Q: What is the target, and what is the starting design?

A: The target is a transcriptional regulator from Methanobrevibacter, possibly just one domain of it, and the binder is a 79-residue minibinder. Every structure and binding outcome here is computed, not measured.

Target: MISKEEKLSLAAYVITSTYREKALTVLNENGTMIPKYIAEKCHVRSNHISKTLKELKTHDLIVCINEEAHKGRVYQITPLGCEIISLIPTIKGKTRTELNDLGEVEMK

Starting design: DDDDDDDDDEEILVMALQAYIIVKFSPDLSKEEKKKFVDRAEEKIEERIKAHGGKNPRLRRRARNLIREAKRLVEEKEQ

Computed backbone of the complex, before any changes:
């Protein structure tokens, strides 16, 4: 399965971008969603959410359940995504000084 | 489409943070294994900087500082 180090790497990847963290959190809390509602829940622009969802999907943190659809693609967090979300509070608690200097509010 | 230099700077920062987090939080990696992760991350970061030049020197400096801190942690924990 995926190693502890790979999970730490994914967690670091997620926390580097507030958009990635917000979108993954929203999906973890709300289940299956379309991009418009994800963007609304995250309070971010649609173009940012599209890029963010592609990034998360590429790393298997979320899946699209209806890939064939031209409209209304629906996304869902994976078990790996849930596991990564569960690691974030511990990592952020122990690296807060370093993370504050990364501009966690606005990573593009 | 001026460029994707912001994406390259972000990837540089991600790689640096990944190396730092692995060194700090991995419980079972040896000093040599941790050094390998840091050295590989540094190599990729410098290759990316050389290839793209980046528009955000603050992010590049931040990434290099994270690598330096990761190297320091490796040397402090084990001999």

Q: How does the binder sit?

A: Its first helix lies across the target's helices. Binder V14, L17, I21 and F25 cover a largely nonpolar surface that includes target L8, A12, Y13, I15, I91, L99 and L102. At one end, binder D7 and E10 form salt bridges with target K51 and R20. At the other, a binder loop meets target K4 and E5.

Q: The first variant has V14->I and I22->Q. Binder V14 rests against target Y13 and T16, and I22 against E5. What happens?

A: Predicted binding is greatly reduced, and the model cannot place the binder reliably. Isoleucine may crowd a snug site, or glutamine may give up useful nonpolar contact, but the effects cannot be separated.

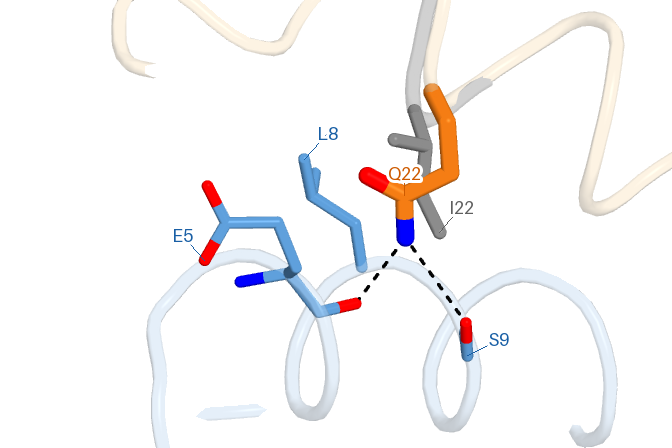
Binder I22->Q near target E5, L8 and S9, with the old side chain gray, the new one orange and target residues blue. Here and below, any dashes link polar atoms that lie close in one sampled model; the discussion ignores those that don't recur across predictions.

Q: What about L17->Q with I21->V? Binder L17 sits among target A12, I15, L99 and L102, while I21 touches L8 and A12.

A: The pair is predicted to destabilize the complex severely, leaving no dependable pose. A polar amide and a shorter side chain probably both fill this hydrophobic patch poorly.

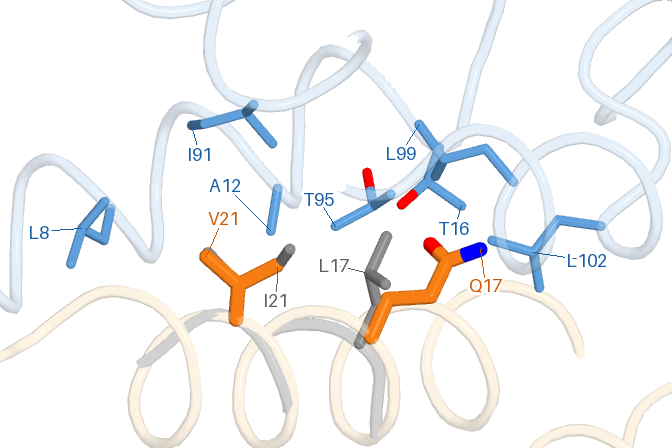
L17->Q and I21->V laid onto the parent's pose, with target L8, A12, I91, L99 and L102 among their neighbors.

Q: Suppose I21->V comes with E10->D. Binder I21 again starts against target L8 and A12, and E10 pairs with R20 while lying near the like-charged E55.

A: This variant underperforms in silico, and its placement is uncertain. Both replacements remove a carbon, so either the packing or the salt bridge could fall short.

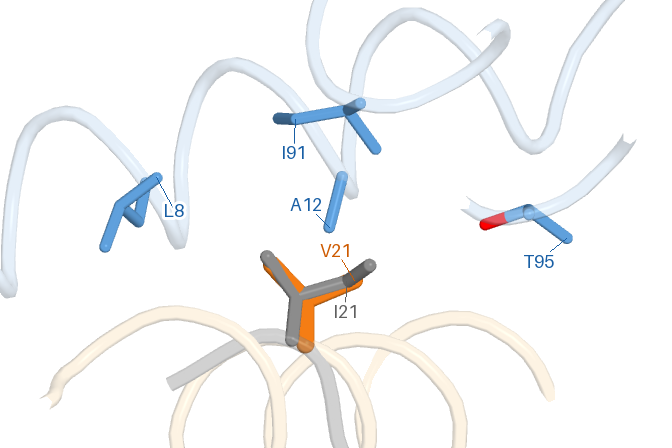
Binder I21->V beside target L8, A12, I91 and T95.

Q: Next come Y20->F and R62->L. Binder Y20 lies against target E98 and hydrogen-bonds to it, and R62, on the third helix, touches D101.

A: They are predicted to weaken binding sharply, and no trustworthy pose emerges. Losing a hydroxyl and a positive charge plausibly suits this acidic stretch of the target badly.

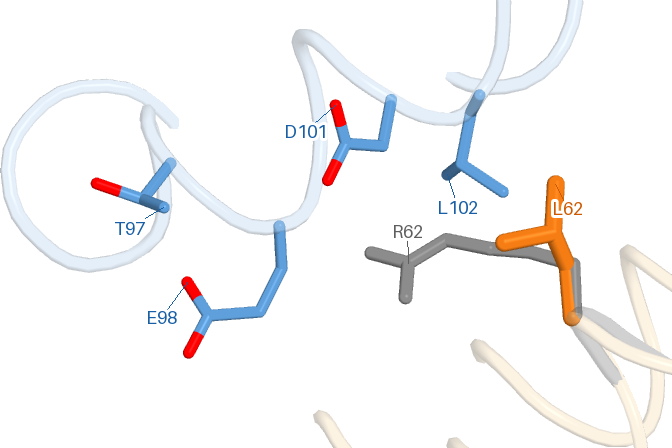
R62->L laid onto the parent's pose, near target T97, E98, D101 and L102.

Q: And L29->Y with R62->N? Binder L29, in the loop, leans on target E5, and R62 on D101.

A: Predicted binding again falls steeply, with the binder's position unresolved. Like leucine, asparagine lacks arginine's reach and charge, which may matter here, though the bulky tyrosine could also be responsible.

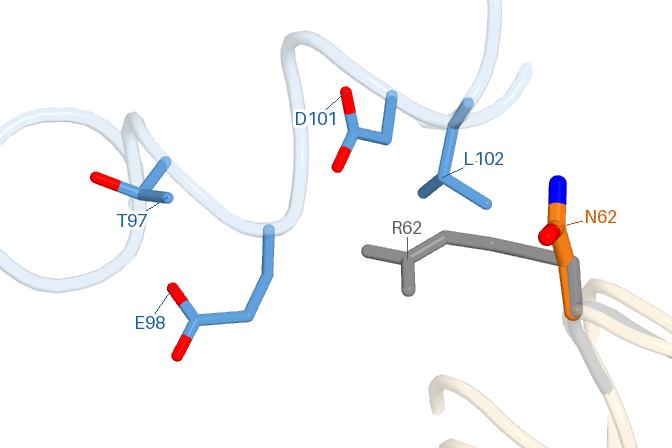
R62->N laid onto the parent's pose, beside target T97, E98, D101 and L102.

Q: How do F25->V and L29->H fare? Binder F25 nestles among target L8, I91, K94 and T95, and L29 contacts E5.

A: They underperform badly in silico and yield no clear binding arrangement. Valine probably cannot fill the space of an aromatic ring, although histidine may share the blame.

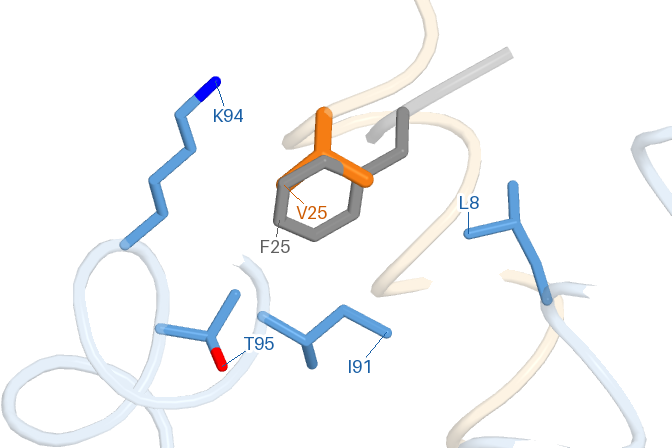
Binder F25->V among target L8, I91, K94 and T95.

Q: What of Y20->H and P27->K? Binder Y20 has its hydrogen bond and packing with target E98, while P27 only grazes K4.

A: Predicted binding is reduced, and the pose is in doubt. Histidine may be too short to reach E98 as tyrosine does. Lysine could also loosen the loop or repel target K4.

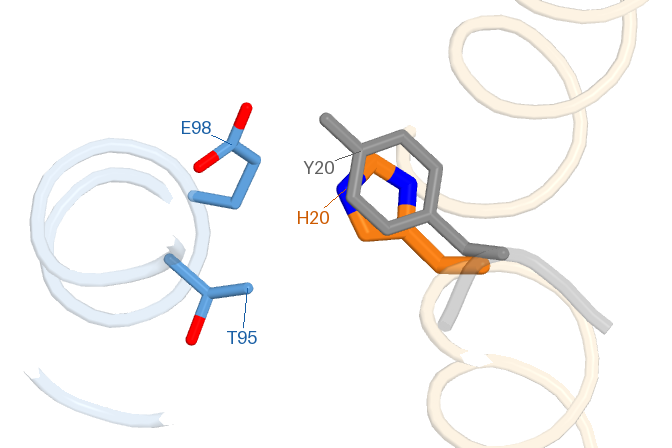
Binder Y20->H next to target T95 and E98.

Q: Now take A41->K, on the second helix, and L73->K, on the third. Neither binder residue has a lasting contact with the target.

A: The pair is predicted to stabilize the complex and becomes the parent sequence. Neither lysine engages the target, but binder Y20 gains packing against target T95, and I22 against L8. The effect is presumably indirect, perhaps through how the binder's helices settle.

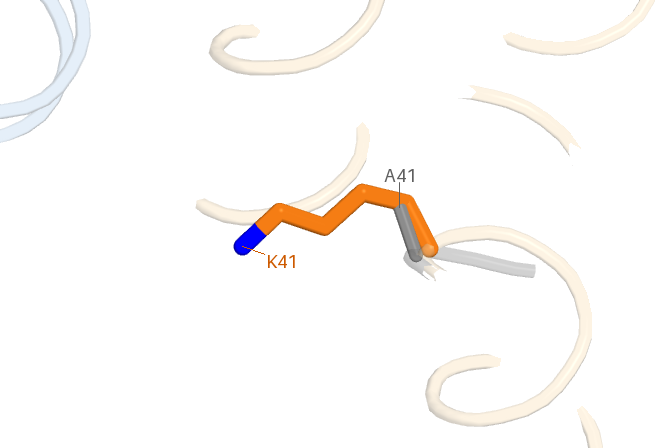
Binder A41->K, with no target residue close enough to draw.

Q: On that parent, what do E10->D and E69->L do? Binder E10 pairs with target R20, lies near E55 and now touches M107. Binder E69 sits close to the like-charged target E98.

A: Predicted binding is improved, and both replacements are carried forward. D10 keeps the R20 salt bridge and stays near E55, but loses M107. L69 just brushes target L102, so relief of charge repulsion is a likelier explanation than new packing. Since aspartate is tolerated here, I21->V looks more suspect in the earlier pairing, though the parent differs.

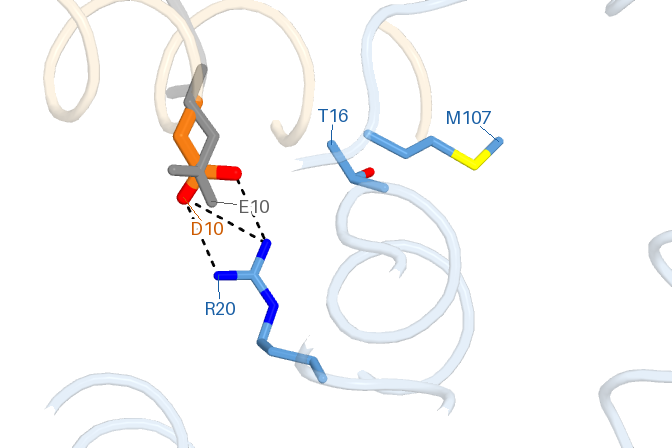
Binder E10->D with target T16, R20 and M107.

Q: Consider D7->A and I22->A. Binder D7 forms the salt bridge to target K51, and I22 rests on E5 and L8.

A: This variant is predicted to weaken binding greatly, with no settled pose. Alanine offers neither the charge nor the nonpolar bulk, and either loss could matter.

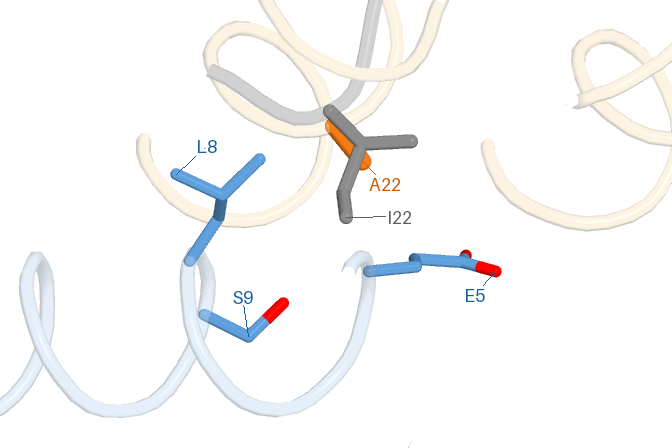
Binder I22->A near target E5, L8 and S9.

Q: What about D4->S with R62->K? Binder D4 makes no stable target contact, and in this parent R62 hydrogen-bonds to the backbone of target G103.

A: The variant outperforms in silico and takes over as the parent sequence. S4 stays clear of the target, K62 packs against target V105, and binder K24 loses its contact with T95. Unlike leucine and asparagine, lysine keeps a long, positive side chain beside an acidic region. That may suit the site, but its contribution is not isolated.

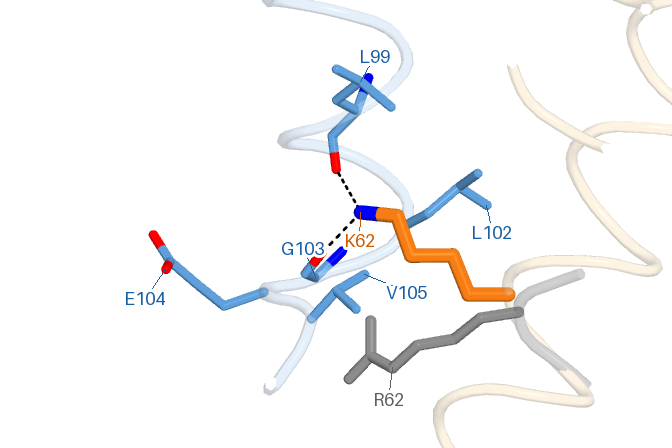
Binder R62->K with target L99, L102, G103, E104 and V105.

Q: How about D6->Q and I21->E? Binder D6 skims target M107, while I21 now contacts L8, A12 and I91.

A: Predicted binding drops heavily, and the model finds no convincing placement. The likely cause is the cost of burying a carboxylate among nonpolar side chains, though the glutamine is not tested alone.

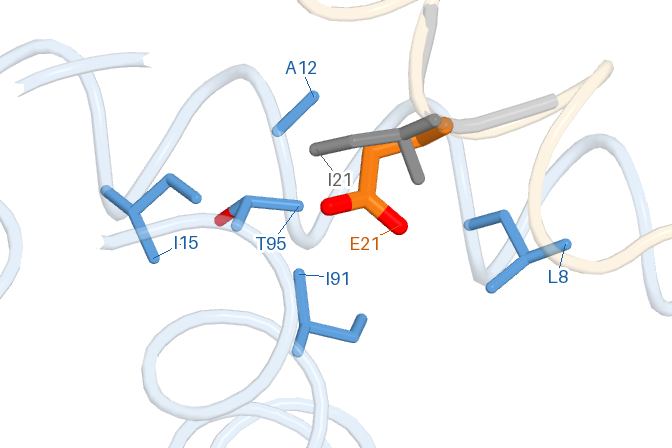
I21->E laid onto the parent's pose, among target L8, A12, I15, I91 and T95.

Q: And D9->W with R58->Y? Binder D9 lightly touches target M107, and R58 hydrogen-bonds to the backbone of E104.

A: They are predicted to destabilize the complex markedly. W9 packs on target T16 and hydrogen-bonds to its backbone, but Y58 has no lasting contact. Binder P27 also loses target K4, and D10 is no longer near E55. The tryptophan may shift the binder, or its new contacts may fail to repay the loss of arginine.

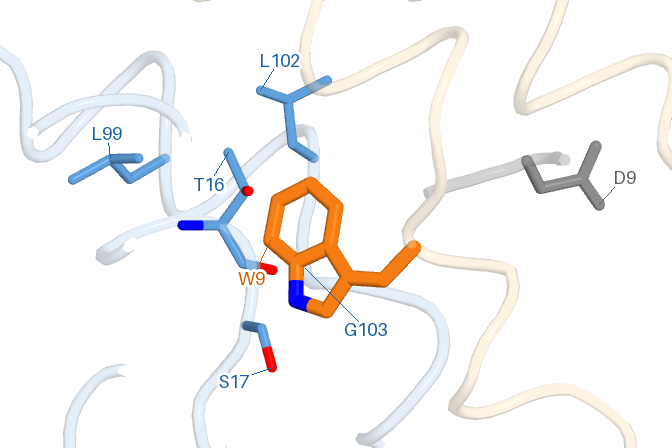
D9->W with the old binder laid onto the new pose, near target T16, S17, L99, L102 and G103.

Q: What do L13->I and L29->I bring? Binder L13 now only skirts target T16, V105 and M107, and L29 lies on E5.

A: Predicted binding is reduced. I13 packs against target L102, I29 keeps E5, and binder L17 gains T16. However, binder Y20 loses target T95, and P27 loses K4. Branching closer to the backbone may nudge the helix or loop, but the contacts give no clear explanation.

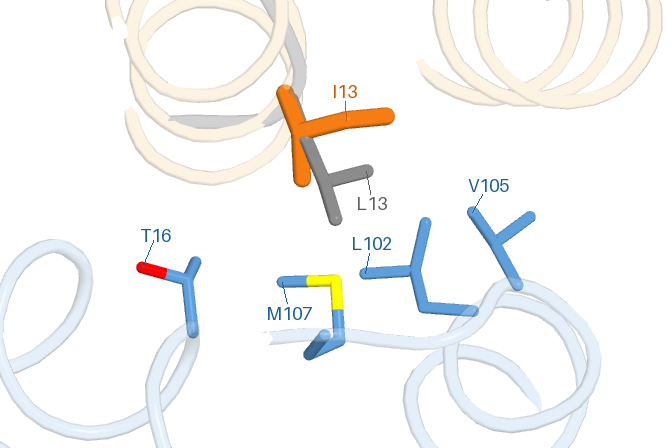
Binder L13->I with target T16, L102, V105 and M107.

Q: Take L13->F with I22->H. Binder L13 has those same faint contacts, and I22 sits against target E5 and L8.

A: The variant underperforms by a wide margin in silico, without a reliable pose. Phenylalanine may be too bulky. Histidine, like glutamine and alanine, may also be a poor substitute for isoleucine's nonpolar surface, although position 22 never changes alone.

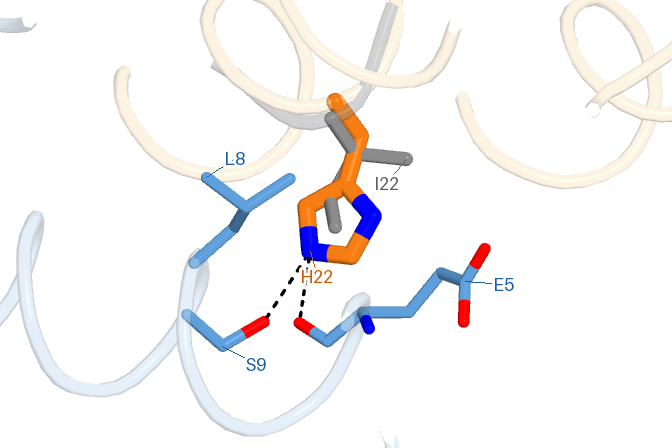
Binder I22->H beside target E5, L8 and S9.

Q: What happens with D8->A and D9->E? Binder D8 has no persistent target contact, and D9 grazes M107.

A: The pair is predicted to strengthen binding, and both are kept. Neither new residue holds a target contact, so the interface does not explain the gain. Alanine and glutamate both favor helices more than aspartate does, which may steady the start of the first helix.

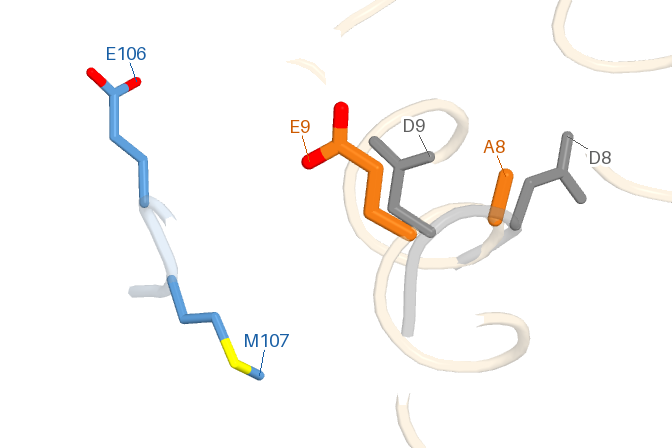
Binder D8->A and D9->E, with target E106 and M107.

Q: Which design is best overall?

A: That last variant, which carries D4->S, D8->A, D9->E, E10->D, A41->K, R62->K, E69->L and L73->K. Its predicted binding is far better than the starting design's, and its interface is modeled with confidence.

Final design: DDDSDDDAEDEILVMALQAYIIVKFSPDLSKEEKKKFVDRKEEKIEERIKAHGGKNPRLRRKARNLIRLAKRKVEEKEQ

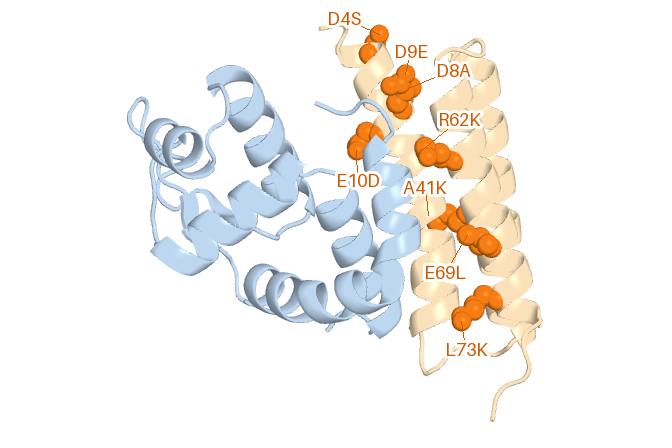
The whole final complex, with the target pale blue, the binder pale orange and side chains that differ from the start as orange spheres.

Q: So what does this target want from a binder?

A: The predictions favor a nonpolar stripe on the binder's first helix. V14 meets target Y13 and T16, L17 and I21 cover the patch around A12, I22 lies on E5 and L8, and the F25 ring sits between L8 and residues I91, K94 and T95. Binder Y20 supplies a ring and a hydroxyl for target E98, and Q18 hydrogen-bonds to the backbone of S9.

Around that stripe, they favor complementary charges: binder D7 and D10 for target K51 and R20, and long, positive side chains at 58 and 62 for the region around target D101 and E104. Near target E98 and L102, they favor leucines at binder 66 and 69.

They disfavor shrinking the stripe's side chains or making them polar, removing the charges at 7, 58 or 62, and swapping the leucines at 13 and 29. The gains come at the edges of the interface or away from it, with the core preserved. Because the replacements all come in pairs, each single-position preference remains an inference.